Q: The target is the large ribosomal subunit protein bL25 from Chloroflexota, possibly just one domain of it, and the binder is a nanobody.

Target: MDTLELKAEVRQTGKGHAKNLRKQGLVPVVMYGQGTDADLLQIDARSLTRVMDEAGTHQLVALKVGRKRPVMALAREIQRDSITRQYLHVDFFKVKMDEKVTASVPLEMVGEAPAVADLGGVLTQGLDQLEIECLPNDLVSSIEVNIENLKEFNDSITVADLAVPEAITILSDPSSMVVKIEAPRKEEELEAAEGEIEAGAEPEVITEARDEEE

Starting design: EVQVVESGGGLVQPGGSLRLSCAASGFIFSSSHNFFAWYRQAPGNQHERVAIIARDGDAAYPDSVKGRFTISRDNAKNTGYLQMNSLKSEDTAVYYCARIIIDFDELERYNYWGQGTQVTVSS

Co-folded model of the target and the binder:
């Protein structure tokens, strides 16, 4: 597993405002967990952006705080500006490499579904993330979902159908739908439609209308 | 001002269990991160943190209590809990809840402590 690295400095409490820190190209972050009580740190904004865009909440980050040895962490709460997309703050949970952690990992579709390619079906994705539990070294960047066996309309894959390495325990509900092939939408029930009134294309009546109604 | 009140301490035999509660009140800034933590202090010793839990439920423990203690929180009630199982005589201490608040707009860390609750493990 490739480990992304970030340099951080401890920020002492005192005079300062987060807006001013961000103007200096720094982002406030909090680190908590093994041996820390929730320390306030700061990280270079460009470095943080590069690492967080790749790591998200599912890849380990090595935090080097000052001149201390790096510690391993997972990002947890991430706040970004909704317009500029700048990171406003990040929480890092310091992990122990011999203890299990939970993570939400992307599901990636691989291959082509014959029901889409050959029959014109529509792929509908239910889940795009899978909740897992594993040791930090067993984390993966994504779980592949092979859709090549989805050959007919209404074929689907559920969480129970997914294959993951044995070191990973799936926490998501096994009955949840991951992906399904749907038939192209018919404009309503085609053969029913004919009836109406088309004189030609008939009516029915509808009823019957008979009742019509009406 | 944030206030913290612990409860649930008492006398228990070795191997027993206790559940401590930490009721917090007062203003919490909506933009602030917050944590519950439990510390203990036996006579003559420094404070030892025995658990910390983040707003989203991530928790950490030192080796001395791992597997025996579980911290949890109920965010709707602004209350933290410490479930202590398989208690040993060396767990005897005053247990303090701390409410830790990080205000990321002001770049400040605030700690609010309760008065402590006594836990005694003896046969």
């Amino acid at each position: 597993m490739d480990t992304l690295e970030l340099k951080a400095e401890v920020r002492q409490t005192g005079k300062g405002h987060a807006k001013n820190l961000r103007k200096q190209g720094l982002v406030p972050v909090v680190m908590y967990g093994q041996g820390t009580d929730a320390d306030l740190l700061q990280i270079d904004a460009r470095s943080l952006t590069r690492v967080m865009d790749e790591a998200g909440t599912h890849q380990l980050v090595a935090l080097k705080v000052g001149r201390k040895r790096p510690v391993m962490a997972l990002a947890r709460e991430i706040q970004r500006d909704s317009i500029t997309r700048q990171y406003l703050h990040v929480d890092f949970f310091k992990v122990k490499m011999d203890e299990k952690v939970t993570a939400s990992v992307p599901l990636e579709m691989v291959g082509e579904a014959p029901a889409v390619a050959d029959l014109g079906g529509v792929l509908t994705q239910g889940l795009d993330q899978l909740e897992i539990e594993c040791l930090p070294n067993d984390l993966v960047s994504s779980i592949e979902v092979n859709i090549e066996n989805l050959k007919e309309f209404n074929d689907s894959i559920t969480v129970a159908d997914l294959a993951v390495p044995e070191a990973i325990t799936i926490l998501s509900d096994p009955s949840s739908m991951v992906v399904k092939i749907e038939a192209p939408r018919k404009e309503e029930e085609l053969e029913a439609a004919e009836g109406e009134i088309e004189a030609g294309a008939e009516p029915e009546v509808i009823t019957e209308a008979r009742d019509e109604e009406e | 001002e944030v206030q913290v009140v612990e409860s649930g301490g008492g006398l228990v035999q070795p191997g027993g269990s206790l559940r401590l509660s930490c009721a917090a009140s007062g203003f919490i800034f909506s933009s602030s991160h917050n944590f519950f933590a439990w510390y203990r202090q036996a006579p003559g010793n420094q404070h030892e943190r025995v658990a910390i839990i983040a707003r989203d439920g991530d928790a950490a423990y030192p080796d001395s209590v791992k597997g025996r203690f579980t911290i949890s929180r109920d965010n709707a009630k602004n209350t933290g809990y410490l479930q202590m199982n398989s208690l040993k005589s060396e767990d005897t201490a005053v247990y303090y809840c701390a409410r830790i608040i990080i205000d990321f707009d002001e770049l400040e860390r605030y700690n609010y402590w309760g008065q402590g609750t006594q836990v005694t493990v003896s046969s």

How does this design sit on the target?

A: Nothing here is measured in a lab: structures and outcomes alike are computed predictions. Numbering runs sequentially along each chain, with no antibody scheme.

The nanobody lies across the target's strands and nearby loops. In CDR1, F35 rests on target V30, Y32 and A38, while H33 hydrogen-bonds to target E77, H89 and D91. CDR2 supplies salt bridges, from R55 to target E77 and from D58 to target R76. CDR3 lays I102, F104 and L107 along the surface, reaching the helix that holds target A18 and L21. Framework Y39 and R49 engage target D37. Each variant is compared with the template, meaning the best design so far, beginning with this one.

Q: What does R109E in CDR3 do?

A: Predicted binding is greatly reduced. The arginine lies against target D37 and hydrogen-bonds to the backbone of target D37 and A38. Glutamate cannot donate such bonds and would bring negative charge toward an acidic loop. That explanation is an inference, since the variant has no reliable placement on the target.

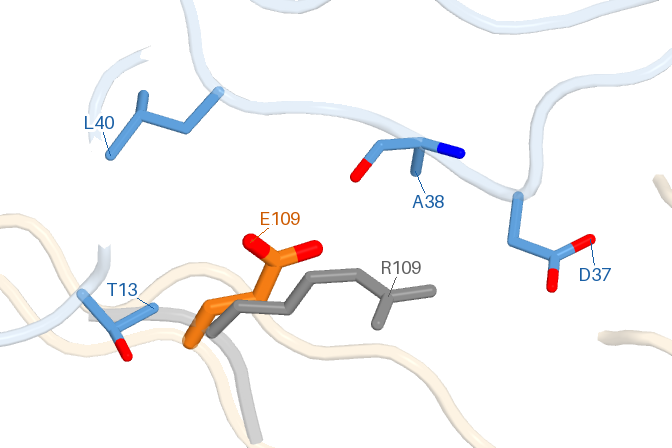
R109E laid onto the template's pose near target D37 and A38, with the old side chain gray, the new one orange and target residues blue. Throughout, dashed lines are the polar contacts of just the one model drawn; a bond that most other predictions lack is treated as absent in the text.

Q: And F35S, in CDR1?

A: The calculation strongly disfavors it. Phenylalanine covers the hydrophobic patch formed by target V30, Y32 and A38. Serine is small and polar, so it probably leaves that patch uncovered, and no convincing bound arrangement emerges.

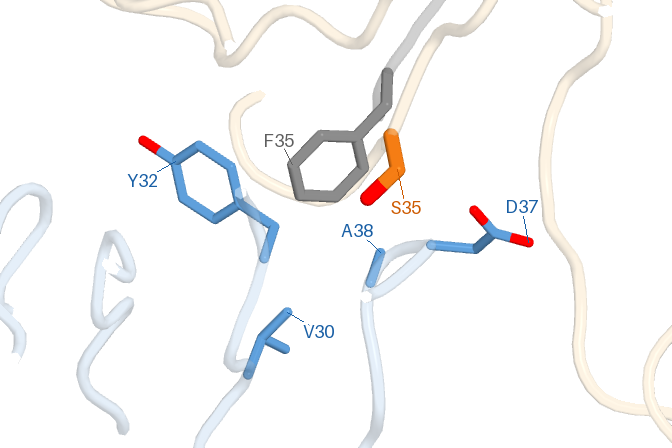
F35S laid onto the template's pose, with target V30, Y32 and A38.

Q: How does E108N in CDR3 fare?

A: Predicted binding is essentially unchanged. The glutamate hydrogen-bonds to the backbone of target G14, whereas asparagine only grazes target L40. That bond therefore seems to contribute little. The template keeps E108.

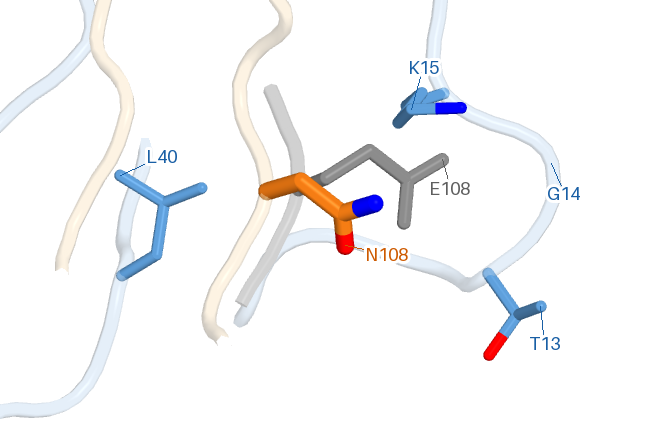
E108N beside target T13, G14 and L40.

Q: What about L107D, next door?

A: It sharply reduces predicted binding. The leucine nestles among target A18, L21, P28 and L40, and also touches target R11, G16 and H17. Aspartate would have to shed water to enter this largely nonpolar site, a likely reason why the variant cannot be placed with confidence.

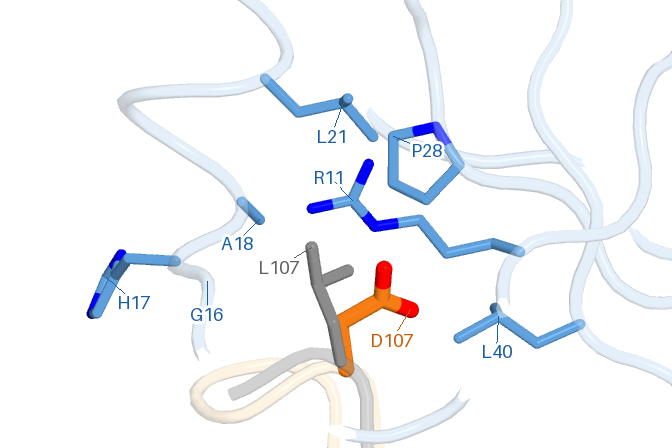
L107D laid onto the template's pose among target R11, A18, L21, P28 and L40.

Q: Back at binder position 109, what happens with R109L?

A: This is strongly disfavored by the calculation, and the pose becomes uncertain. Leucine adds no negative charge, yet it fares poorly just as glutamate does, so repulsion from target D37 cannot be the whole story. Both mutations remove the positive charge and the side-chain donors that reach the target's backbone, which suggests that one or both matter.

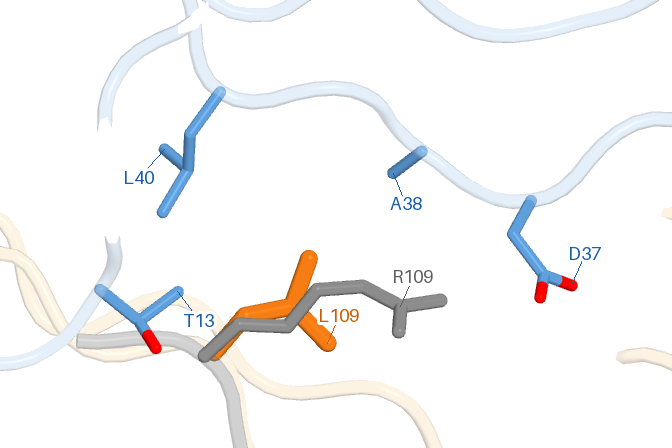
R109L near target D37, A38 and L40.

Q: What does H33R do in CDR1?

A: Predicted binding is improved. Histidine hydrogen-bonds to target E77, H89 and D91, but is usually neutral. Arginine gives up the contact with target H89 and forms salt bridges with both acids, so a lasting positive charge appears to suit these strands. Elsewhere, binder E108 now touches target T13, and binder D56 comes close to the like charge of target E77. H33R is carried into the template.

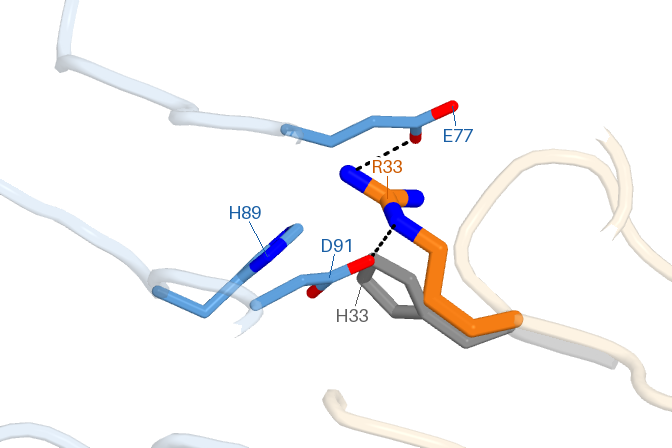
H33R with target E77, H89 and D91.

Q: On that template, how does F35V do?

A: There is a large reduction in predicted binding, with no dependable pose. Valine is hydrophobic, but it is short and branches close to the backbone. It probably cannot span target V30, Y32 and A38 as the ring does, so nonpolar character alone seems insufficient.

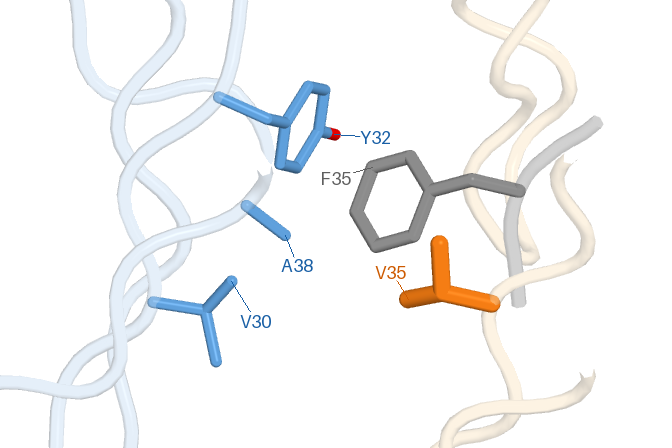
F35V with target V30, Y32 and A38.

Q: E108R reverses a charge in CDR3. What follows?

A: Predicted binding stays about the same. Glutamate touches target T13 and bonds to the backbone of target G14, while arginine simply leans on that glycine. Binder R49 and R109 lose some hydrogen bonds to the target's backbone but gain other contacts, including a salt bridge from R109 to target D37. These shifts may offset one another, and the mutation is not kept.

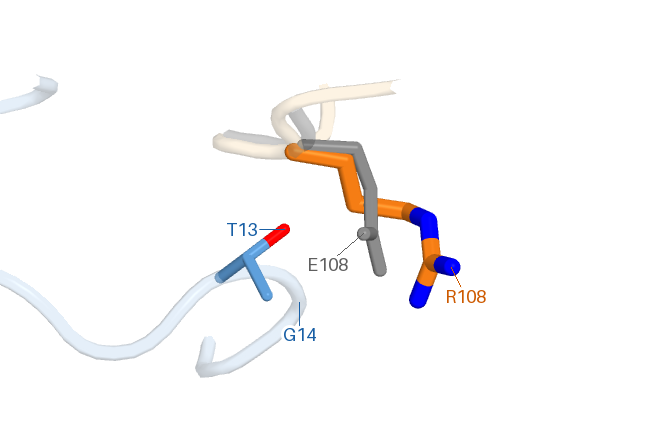
E108R beside target T13 and G14.

Q: And F35Q in the binder?

A: The calculation disfavors it heavily and gives no trustworthy placement. Glutamine is longer than valine, but it offers a flexible, polar amide where target V30, Y32 and A38 otherwise meet a broad nonpolar face. Together with serine and valine, it points to a need for both bulk and hydrophobicity.

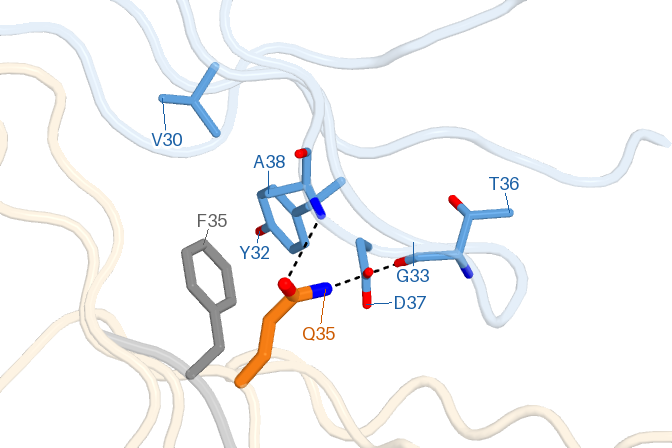
F35Q near target V30, Y32, D37 and A38.

Q: What is the effect of F104D, in CDR3?

A: Predicted binding is reduced by a wide margin. In the current template, this ring lies over target P28, V29, V30, L40 and H89. Aspartate would remove much of that packing and set a charge against a mostly nonpolar surface, though its actual position is left unresolved.

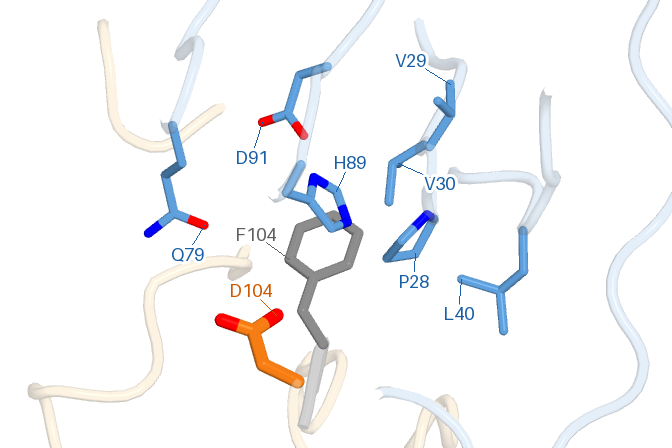
F104D with target P28, V29, V30, L40 and H89.

Q: And F104P, at the same position?

A: It too is strongly disfavored by the calculation. Proline only brushes target A18, abandoning the surface that the ring covers. Binder R33 also shifts its packing from target E77 to target H89. Proline may constrain the loop, but lost hydrophobic coverage is the simplest explanation that fits aspartate as well.

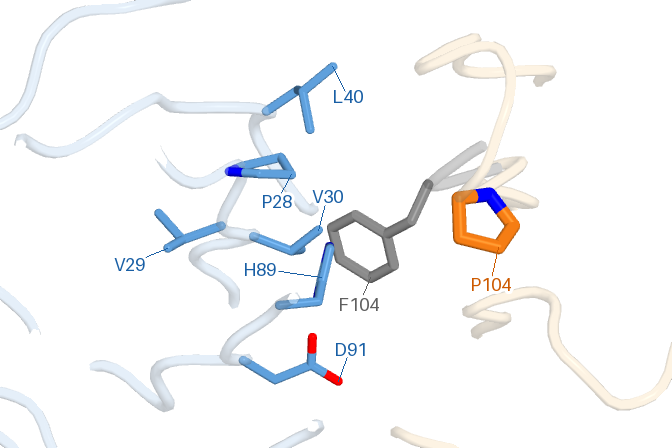
F104P with target P28, V30, L40 and H89.

Q: What about N34T, in CDR1?

A: The calculation favors it. Neither asparagine nor threonine makes a consistent contact with the target, so the contacts do not explain the gain. The position lies between binder R33 and F35, and an effect on loop shape is possible but unproven. N34T joins H33R in the template.

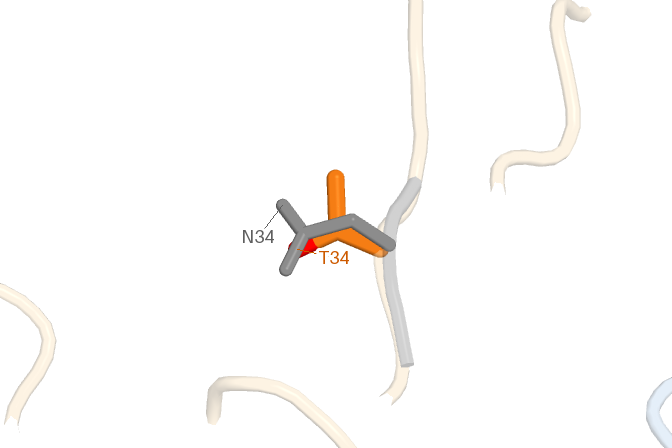
N34T, with no target residue near enough to be drawn.

Q: How does L107D behave on this template?

A: Once again, predicted binding is greatly reduced. Here the leucine sits against target R11, H17, A18, L21 and P28, and with aspartate no clear pose is found. Even with the positive target R11 nearby, the site appears poorly suited to a small acid.

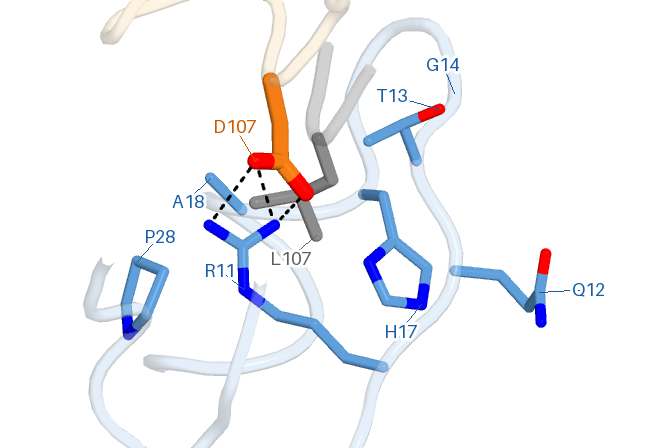
L107D near target R11, H17, A18 and P28.

Q: What does Y61T do in CDR2?

A: It leaves predicted binding roughly unchanged. The tyrosine makes only glancing contact with target Q34. With threonine, the binder's backbone at this position hydrogen-bonds to target K96, while binder Y39 loses its bond to target D37. The ring seems dispensable, but the exchange brings no clear gain, so Y61 stays.

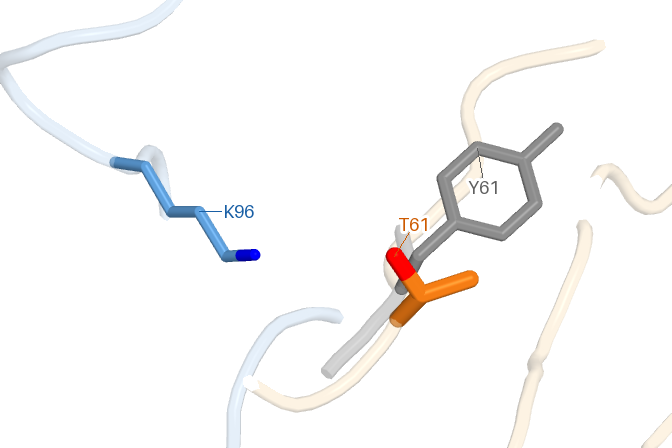
Y61T beside target K96.

Q: And D56L, also in CDR2?

A: This improves predicted binding. The aspartate sits close to target E77, putting negative charges side by side. Leucine packs against that glutamate instead, although binder E108 loses its touch on target T13. Relief of repulsion, added packing or both could account for the result, and this variant cannot separate them. The template takes on D56L.

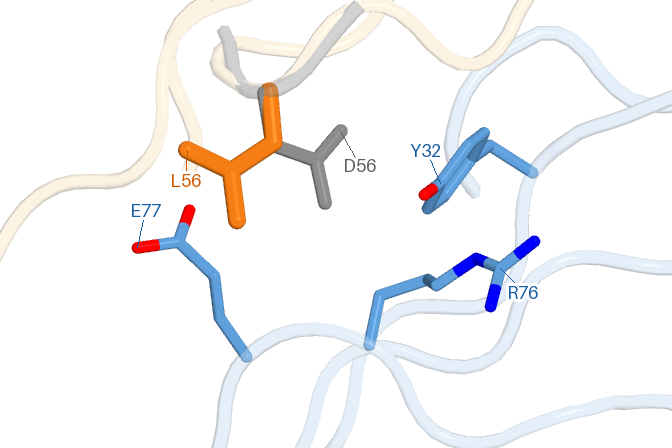
D56L with target Y32, R76 and E77.

Q: What happens with L107V in the binder?

A: Predicted binding holds about level. Leucine contacts target H17, A18, L21 and P28 in this template, while valine settles against target R11, A18, L21 and L40. Binder F104 loses contact with target L40, and binder E108 regains target T13. Set beside aspartate, this suggests that being nonpolar matters more here than exact shape. L107 is retained.

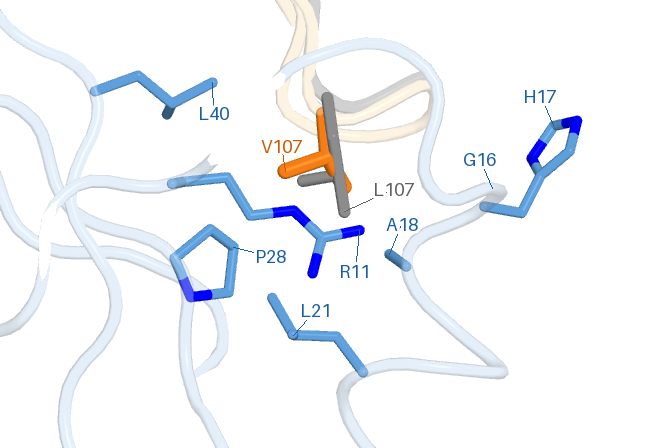
L107V among target R11, A18, L21, P28 and L40.

Q: And F35V on the present template?

A: Predicted binding is reduced. Valine keeps no lasting hold on target V30, Y32 or A38, and binder D58 also stops packing against target Y32. The penalty is smaller than before, perhaps because N34T, D56L or both cushion the loss, but the template keeps its phenylalanine.

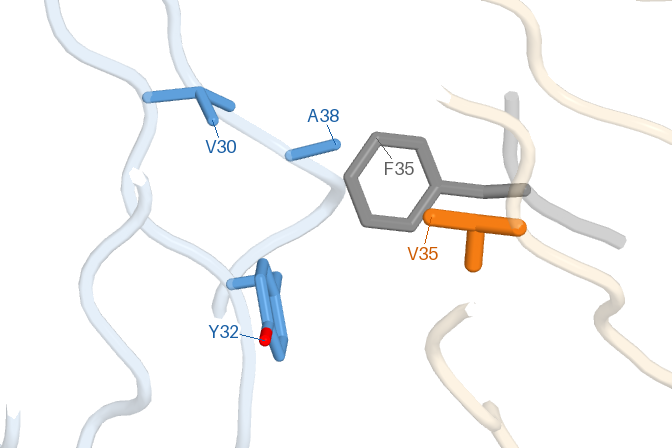
F35V beside target V30, Y32 and A38.

Q: Which design comes out best overall?

A: It is the one carrying H33R, N34T and D56L. Its predicted binding is greatly improved over the start, and its interface is modelled with confidence.

Final design: EVQVVESGGGLVQPGGSLRLSCAASGFIFSSSRTFFAWYRQAPGNQHERVAIIARLGDAAYPDSVKGRFTISRDNAKNTGYLQMNSLKSEDTAVYYCARIIIDFDELERYNYWGQGTQVTVSS

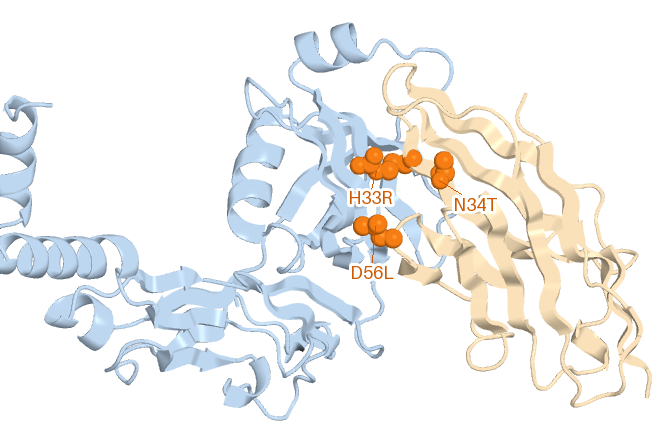
The whole final complex, with the target pale blue, the binder pale orange and the side chains of H33R, N34T and D56L as orange spheres.

Q: So what does this target want from a binder?

A: The predictions favor a hydrophobic center with matched charges around it. Binder positions 35 and 104 do best with a large nonpolar ring, the first over target V30, Y32 and A38, the second over target P28 to V30, L40 and H89. Every replacement tried for those phenylalanines is disfavored, though other aromatics are untested. Binder position 107 suits a nonpolar side chain, either leucine or valine, against the target's helix.

At the acidic patches, the calculation favors arginine at binder position 33, facing target E77 and D91, and at binder position 109, bonding to the backbone of target D37 and A38. It prefers leucine to aspartate at binder position 56, and threonine to asparagine at 34, the latter without any steady contact. Binder R49, R55 and D58 add modelled salt bridges whose importance no variant tests, while binder positions 61 and 108 tolerate the mutations tried.

By these predictions, the things to avoid are shrinking either central ring, placing an acid on the nonpolar surfaces or beside target D37 or E77, and removing the binder's arginine at 109.